The target was the archaeal DNA-directed RNA polymerase subunit Rpo11.

Target sequence: MEIKVLENEKNRLRFEIVGGSHTLANMITKELWNEGDVTVSGYNLMHPQTQNIVILLETTKKDPKKVLLETLSSIKKKNTEFKTQFAKAMK

Starting minibinder sequence: SLKLRRLEERLRAEIKEEAKGEDPEKKAQELYDEYMMAVPAADKYLSVMIELLEKVLINGYETATAPKEVDELFKKYEPYFKRVLQLINN

Structure prediction before any mutation:
Amino acid sequence: MEIKVLENEKNRLRFEIVGGSHTLANMITKELWNEGDVTVSGYNLMHPQTQNIVILLETTKKDPKKVLLETLSSIKKKNTEFKTQFAKAMK
Amino acid sequence: SLKLRRLEERLRAEIKEEAKGEDPEKKAQELYDEYMMAVPAADKYLSVMIELLEKVLINGYETATAPKEVDELFKKYEPYFKRVLQLINN
């Protein structure tokens, strides 16, 4: 996995993930919309051979870096909760 | 939560349906194990992504790289994690 920052501004963040996943990019960009301050959240596949994914995030007031990192942490918590519930139900 | 219980019920039903065949108990256990591995694989991938993002966004790096083994681990289990995400979004 390689990450490159393309734009890093007060209310706008654009970054590239080399060797990324459509599945996770779709999840991340959808989850970002749960923050009410988000005005743009989306991704594009730039290079099919290398799976270069570009994510764009825009906000009105909040720091996009903080919004992104908090969203990733929230996804991790949801994954752990699902695993716990699924393991419990299958026993 | 009600959403998690409904997701779990639907995934259990899919495992039971997919496991029909010659050795359904063995197949069901194998599918369960794959789903249970998909979550920690995604969690590791997200943890590495957070670390790289902190390097480039906070610590001033122009680019940040992690071992290909992280990508390979996640891609092994991605089909199962993709299915979990589809169920969560319904």

All structures were computed rather than measured, as was each mutation's effect on binding.

## Variant 1: E8A

E8A had a positive predicted effect relative to the starting design. In binder helix 1, the glutamate had rested against target F86 and A89, whereas alanine sat among F82, Q85 and F86. Binder Y35 also reached target F86, and binder S1 and R5 engaged target E81 and Q85, respectively. A small, uncharged side chain probably fitted this largely nonpolar face better. This variant became the parent.

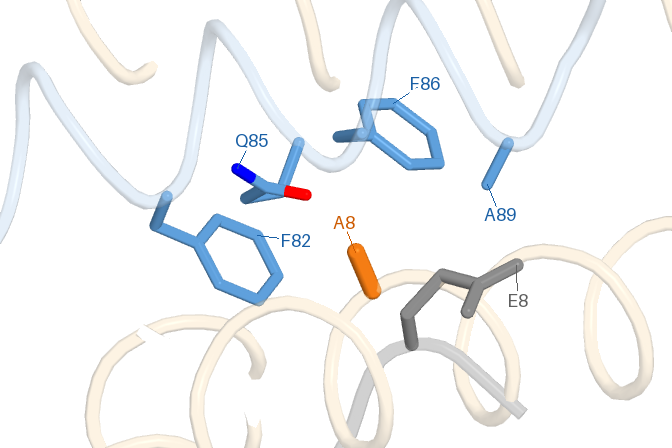
E8A beside target F82, Q85, F86 and A89, with the old side chain in gray, the new one in orange and target residues in blue. Here and below, any dashes link polar atoms that lie close in one sampled model; the description keeps to bonds found in a majority of the models.

## Variant 2: Y32F+L52V

The predicted effect of Y32F+L52V, both in helix 2, was neutral. Without its hydroxyl, the ring at position 32 still met target F86 and M90 and added A87. Valine preserved the leucine's contacts with target M1 and I3. The parent was kept.

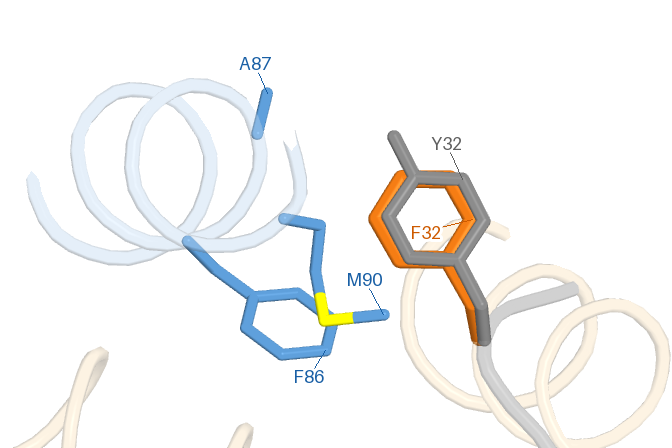
Y32F with target F86, A87 and M90.

## Variant 3: V56A

V56A was neutral in the prediction and was not retained. The helix 2 valine had lain against target V5, while alanine only grazed I3 and V5, suggesting that this packing contributed little.

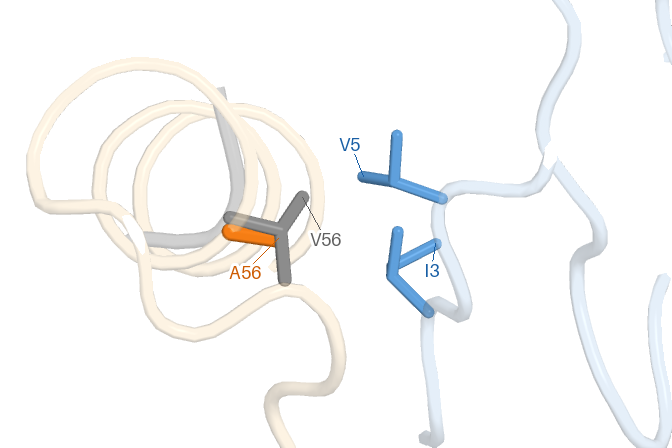
V56A near target I3 and V5.

## Variant 4: Y32F

On its own, Y32F had a negligible predicted effect, and the parent stood. Phenylalanine again kept target F86 and M90 and picked up A87. The tyrosine hydroxyl appeared dispensable on this nonpolar patch.

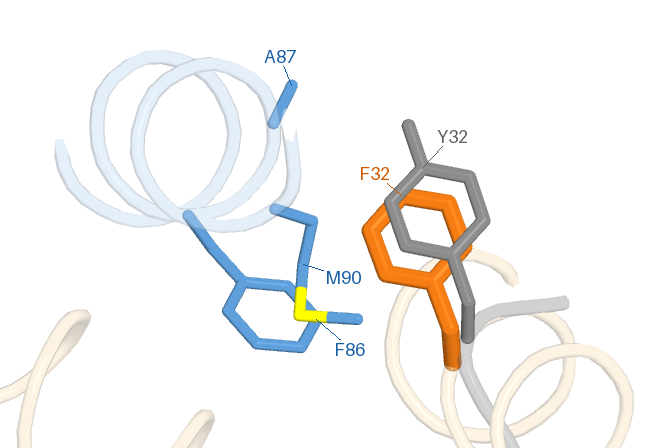
Y32F alongside target F86, A87 and M90.

## Variant 5: L4H+Y45A

For L4H+Y45A, the predicted effect was neutral. In helix 1, histidine extended the leucine's contact with target E81 to F82 and Q85. In helix 2, alanine gave up the tyrosine's hydrogen bond to the target G19 backbone and most of its contact with M1 and L24. Either both changes were minor or they offset each other. Neither was kept.

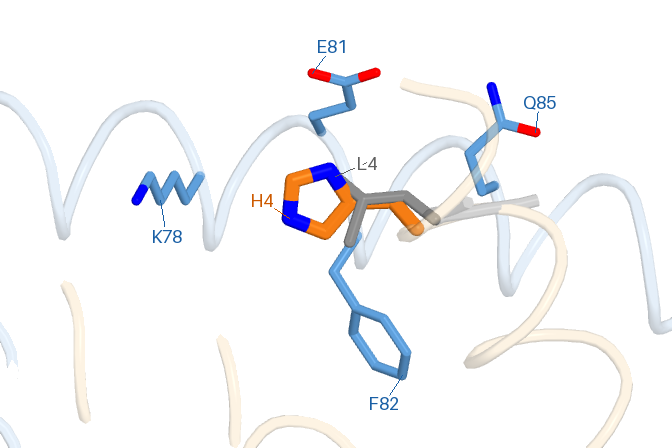
L4H with target K78, E81, F82 and Q85.

## Variant 6: L4A+L46V

L4A+L46V left predicted binding about the same and was set aside. Alanine at position 4 still touched target E81. In helix 2, valine at position 46 kept target K76 but exchanged I75 for L72. Binder L7 and I15 gained contacts with target F82 and M90, respectively, perhaps making up for the shorter side chains.

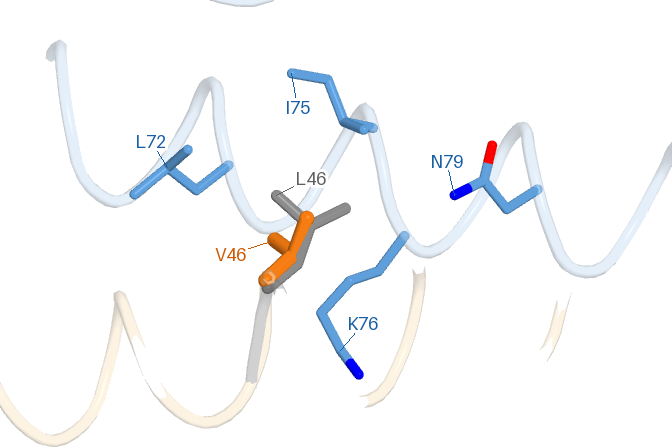
L46V among target L72, I75, K76 and N79.

## Variant 7: D43E+M49V

The predicted effect of D43E+M49V was negative, so the parent remained. Both sites lay in helix 2. Methionine had reached a hydrophobic cluster of target M1, I17, I28 and L72, of which the short, branched valine touched only M1. Glutamate hydrogen-bonded to target T80 but lost the aspartate's salt bridge and hydrogen bond with K76. A backbone bond between binder E62 and target V5 also disappeared. An underfilled pocket was a plausible cause, although neither mutation was tested alone.

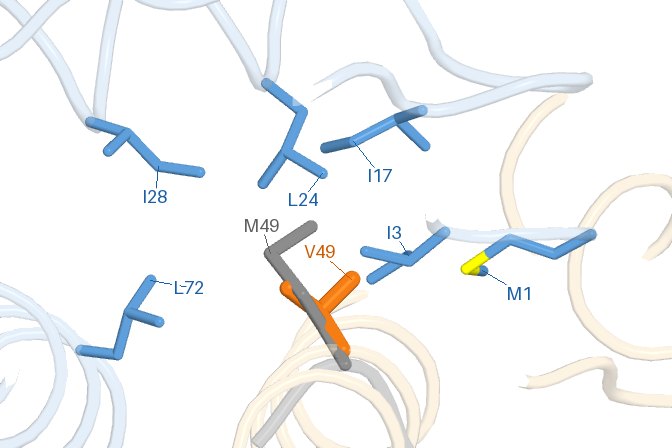
M49V with target M1, I3, I17, L24, I28 and L72.

## Variant 8: T63I+E78L

T63I+E78L gave a neutral prediction and was not adopted. On the binder strand, isoleucine replaced hydrogen bonds to target E2 and the I3 backbone with packing against E2 and K4. In helix 3, leucine stayed against target T23 but could not form the glutamate's hydrogen bonds to S21 and T23. These polar bonds seemed replaceable, possibly because water competes for such groups.

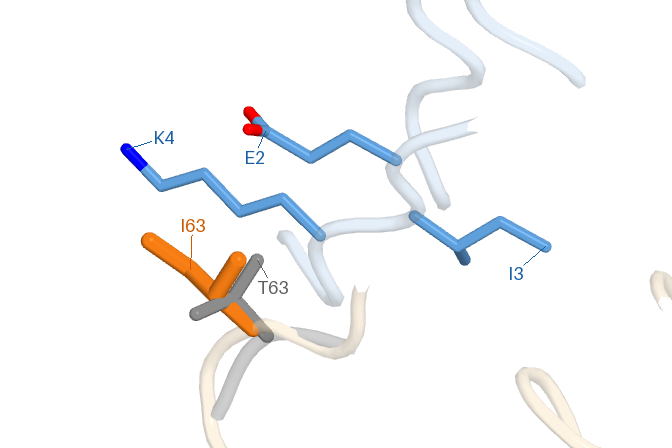
T63I next to target E2, I3 and K4.

## Variant 9: E54R

Reversing a helix 2 charge with E54R had no appreciable predicted effect. Both side chains leaned on target L69, presumably through their aliphatic stems, which would make the terminal charge unimportant. The parent was unchanged.

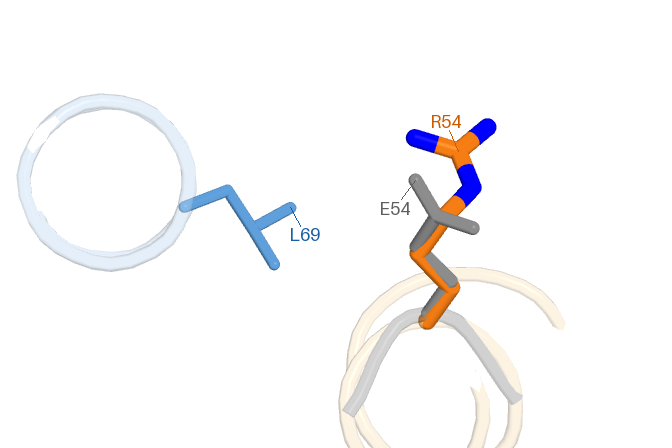
E54R beside target L69.

## Variant 10: K82N

With K82N in helix 3, the predicted effect was neutral. Asparagine touched target T23 as lysine had. Binder E78 lost its hydrogen bond to that threonine, while binder V39 gained a backbone bond with target N79. The mutation was not carried forward.

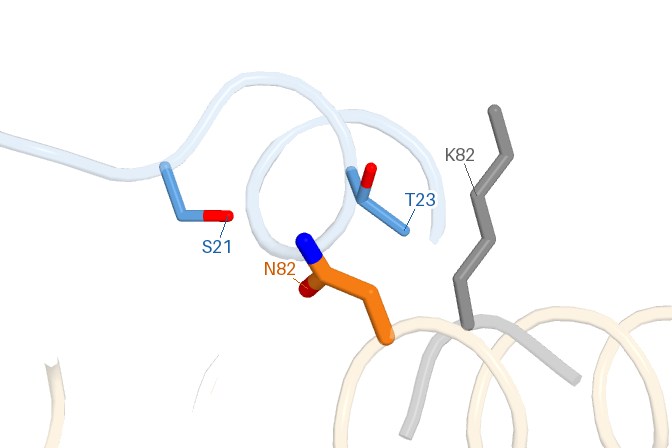
K82N near target S21 and T23.

## Variant 11: R5T+I50M

R5T+I50M was predicted to be neutral, and the parent stayed. In helix 1, threonine turned the arginine's packing against target Q85 into a hydrogen bond. In helix 2, methionine kept target L72 and traded K76 for L69, so this site remained hydrophobic.

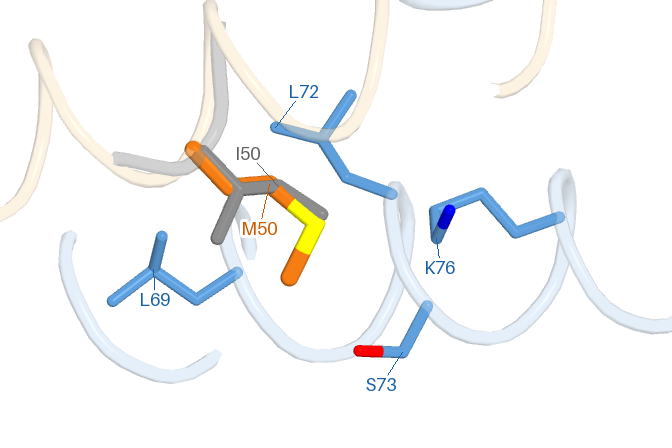
I50M with target L69, L72, S73 and K76.

## Variant 12: R12V+D43N

R12V+D43N produced a positive predicted effect. In helix 1, valine lost the arginine's hydrogen bond to the target A89 backbone, but held on to A89 and M90 and added F86. Asparagine at position 43 gave up the salt bridge to target K76, instead lying against that residue and hydrogen-bonding to its backbone and to N79 and T80. An amide can both donate and accept hydrogen bonds, which may have suited this polar patch, just as valine may have suited its nonpolar one. Their contributions could not be separated, and both joined E8A in the new parent.

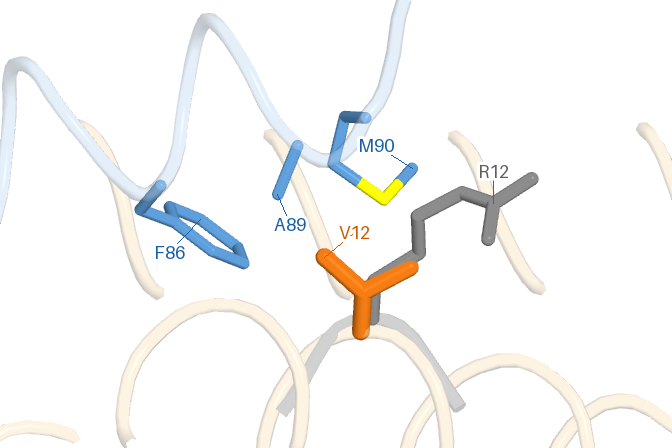
R12V against target F86, A89 and M90.

## Variant 13: N43G

For N43G the predicted effect was negative, and asparagine was retained. Glycine merely brushed target K76 and N79, losing the amide's hydrogen bonds to the K76 backbone, N79 and T80. Nearby, binder L46 lost target M27 and I75. This pointed to a useful role for the asparagine side chain, although glycine may also have loosened helix 2.

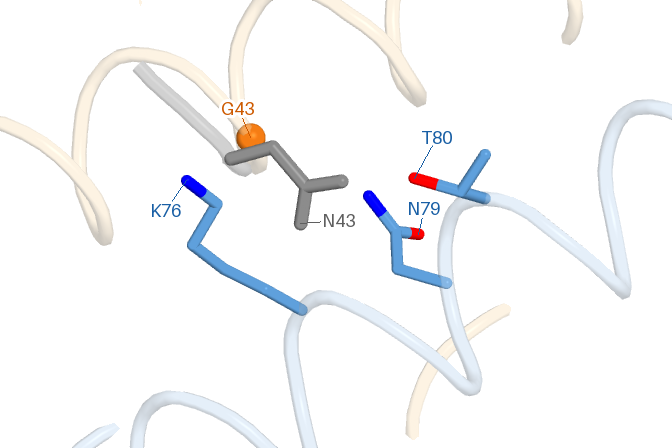
N43G with target K76, N79 and T80.

## Variant 14: E78Y

E78Y had a neutral predicted effect and was not kept. Tyrosine reproduced the glutamate's hydrogen bonds to target S21 and T23 and its packing against T23. Together with the leucine in variant 8, this suggested a permissive position.

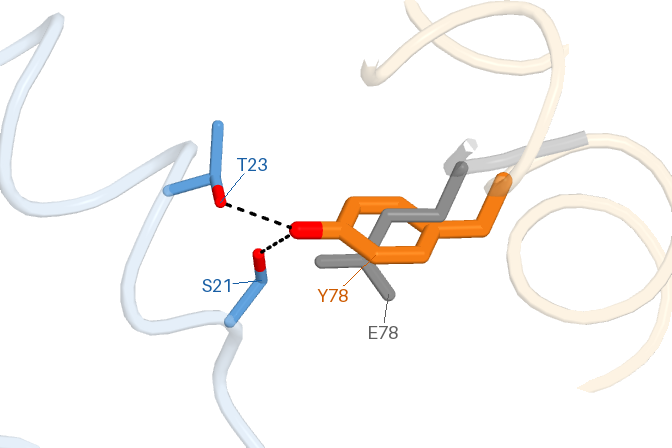
E78Y beside target S21 and T23.

## Variant 15: L52K

The prediction for L52K was neutral. Lysine lost the leucine's contact with target M1 but kept I3, probably through its methylene chain. New contacts elsewhere, including a hydrogen bond from binder Y45 to the target G19 backbone, may have compensated. The parent kept its leucine.

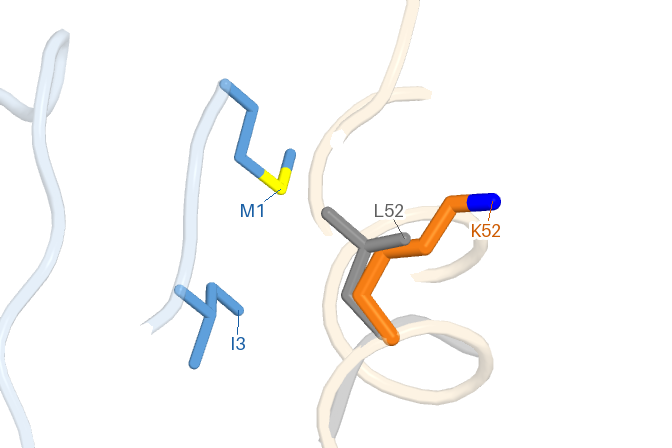
L52K near target M1 and I3.

## Variant 16: S1D+A66S

S1D+A66S made no clear difference to predicted binding and was dropped. At the binder's N-terminus, aspartate lost a backbone hydrogen bond with target E81 and scarcely reached it. On the strand, serine preserved the backbone pairing with target M1 and added packing and another hydrogen bond there. Against this, binder E62 lost its backbone bond with target V5, and binder M49 lost target I17.

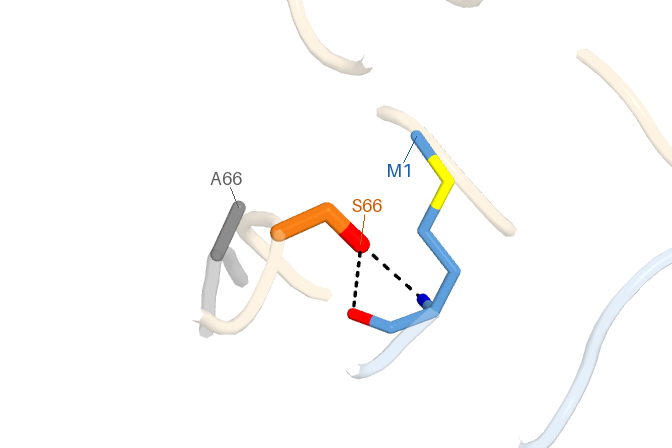
A66S next to target M1.

## Variant 17: E9R

The predicted effect of E9R in helix 1 was neutral, leaving the parent in place. Neither side chain made more than glancing contact with target A89, consistent with a position at the rim of the interface.

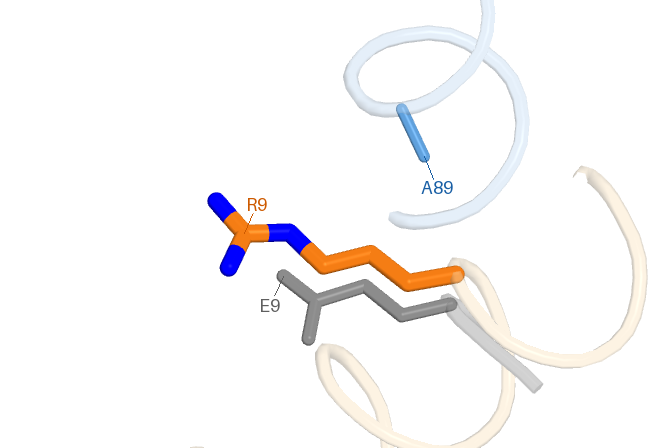
E9R near target A89.

## Final design

The best design was variant 12, carrying E8A+R12V+D43N. Relative to the start, the combined predicted effect was large and positive, and the interface was modelled with confidence.

Final sequence: SLKLRRLAERLVAEIKEEAKGEDPEKKAQELYDEYMMAVPAANKYLSVMIELLEKVLINGYETATAPKEVDELFKKYEPYFKRVLQLINN

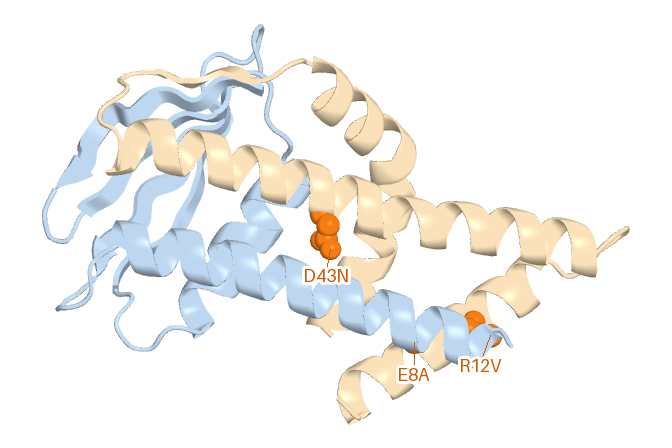
The final complex, with the target in pale blue, the binder in pale orange and side chains that differ from the start as orange spheres.

## What the predictions favored

Along the target's C-terminal helix, around F82, F86, A89 and M90, the predictions favored compact nonpolar residues: alanine at binder position 8 and, tested only alongside D43N, valine at 12. Either tyrosine or phenylalanine served at binder position 32. Opposite target K76, N79 and T80, the best design placed a hydrogen-bonding asparagine at position 43.

In the modelled core, binder M49 reached target M1, I17, I28 and L72, flanked by the hydrophobic binder residues L46, I50 and L53. Binder E62, A64 and A66 paired through their backbones with target V5, I3 and M1, respectively.

Binder positions 9, 52, 54, 56, 78 and 82 tolerated the substitutions tried, without predicted gain. The changes to avoid were glycine at position 43 and the combination of glutamate at 43 with a short valine at 49.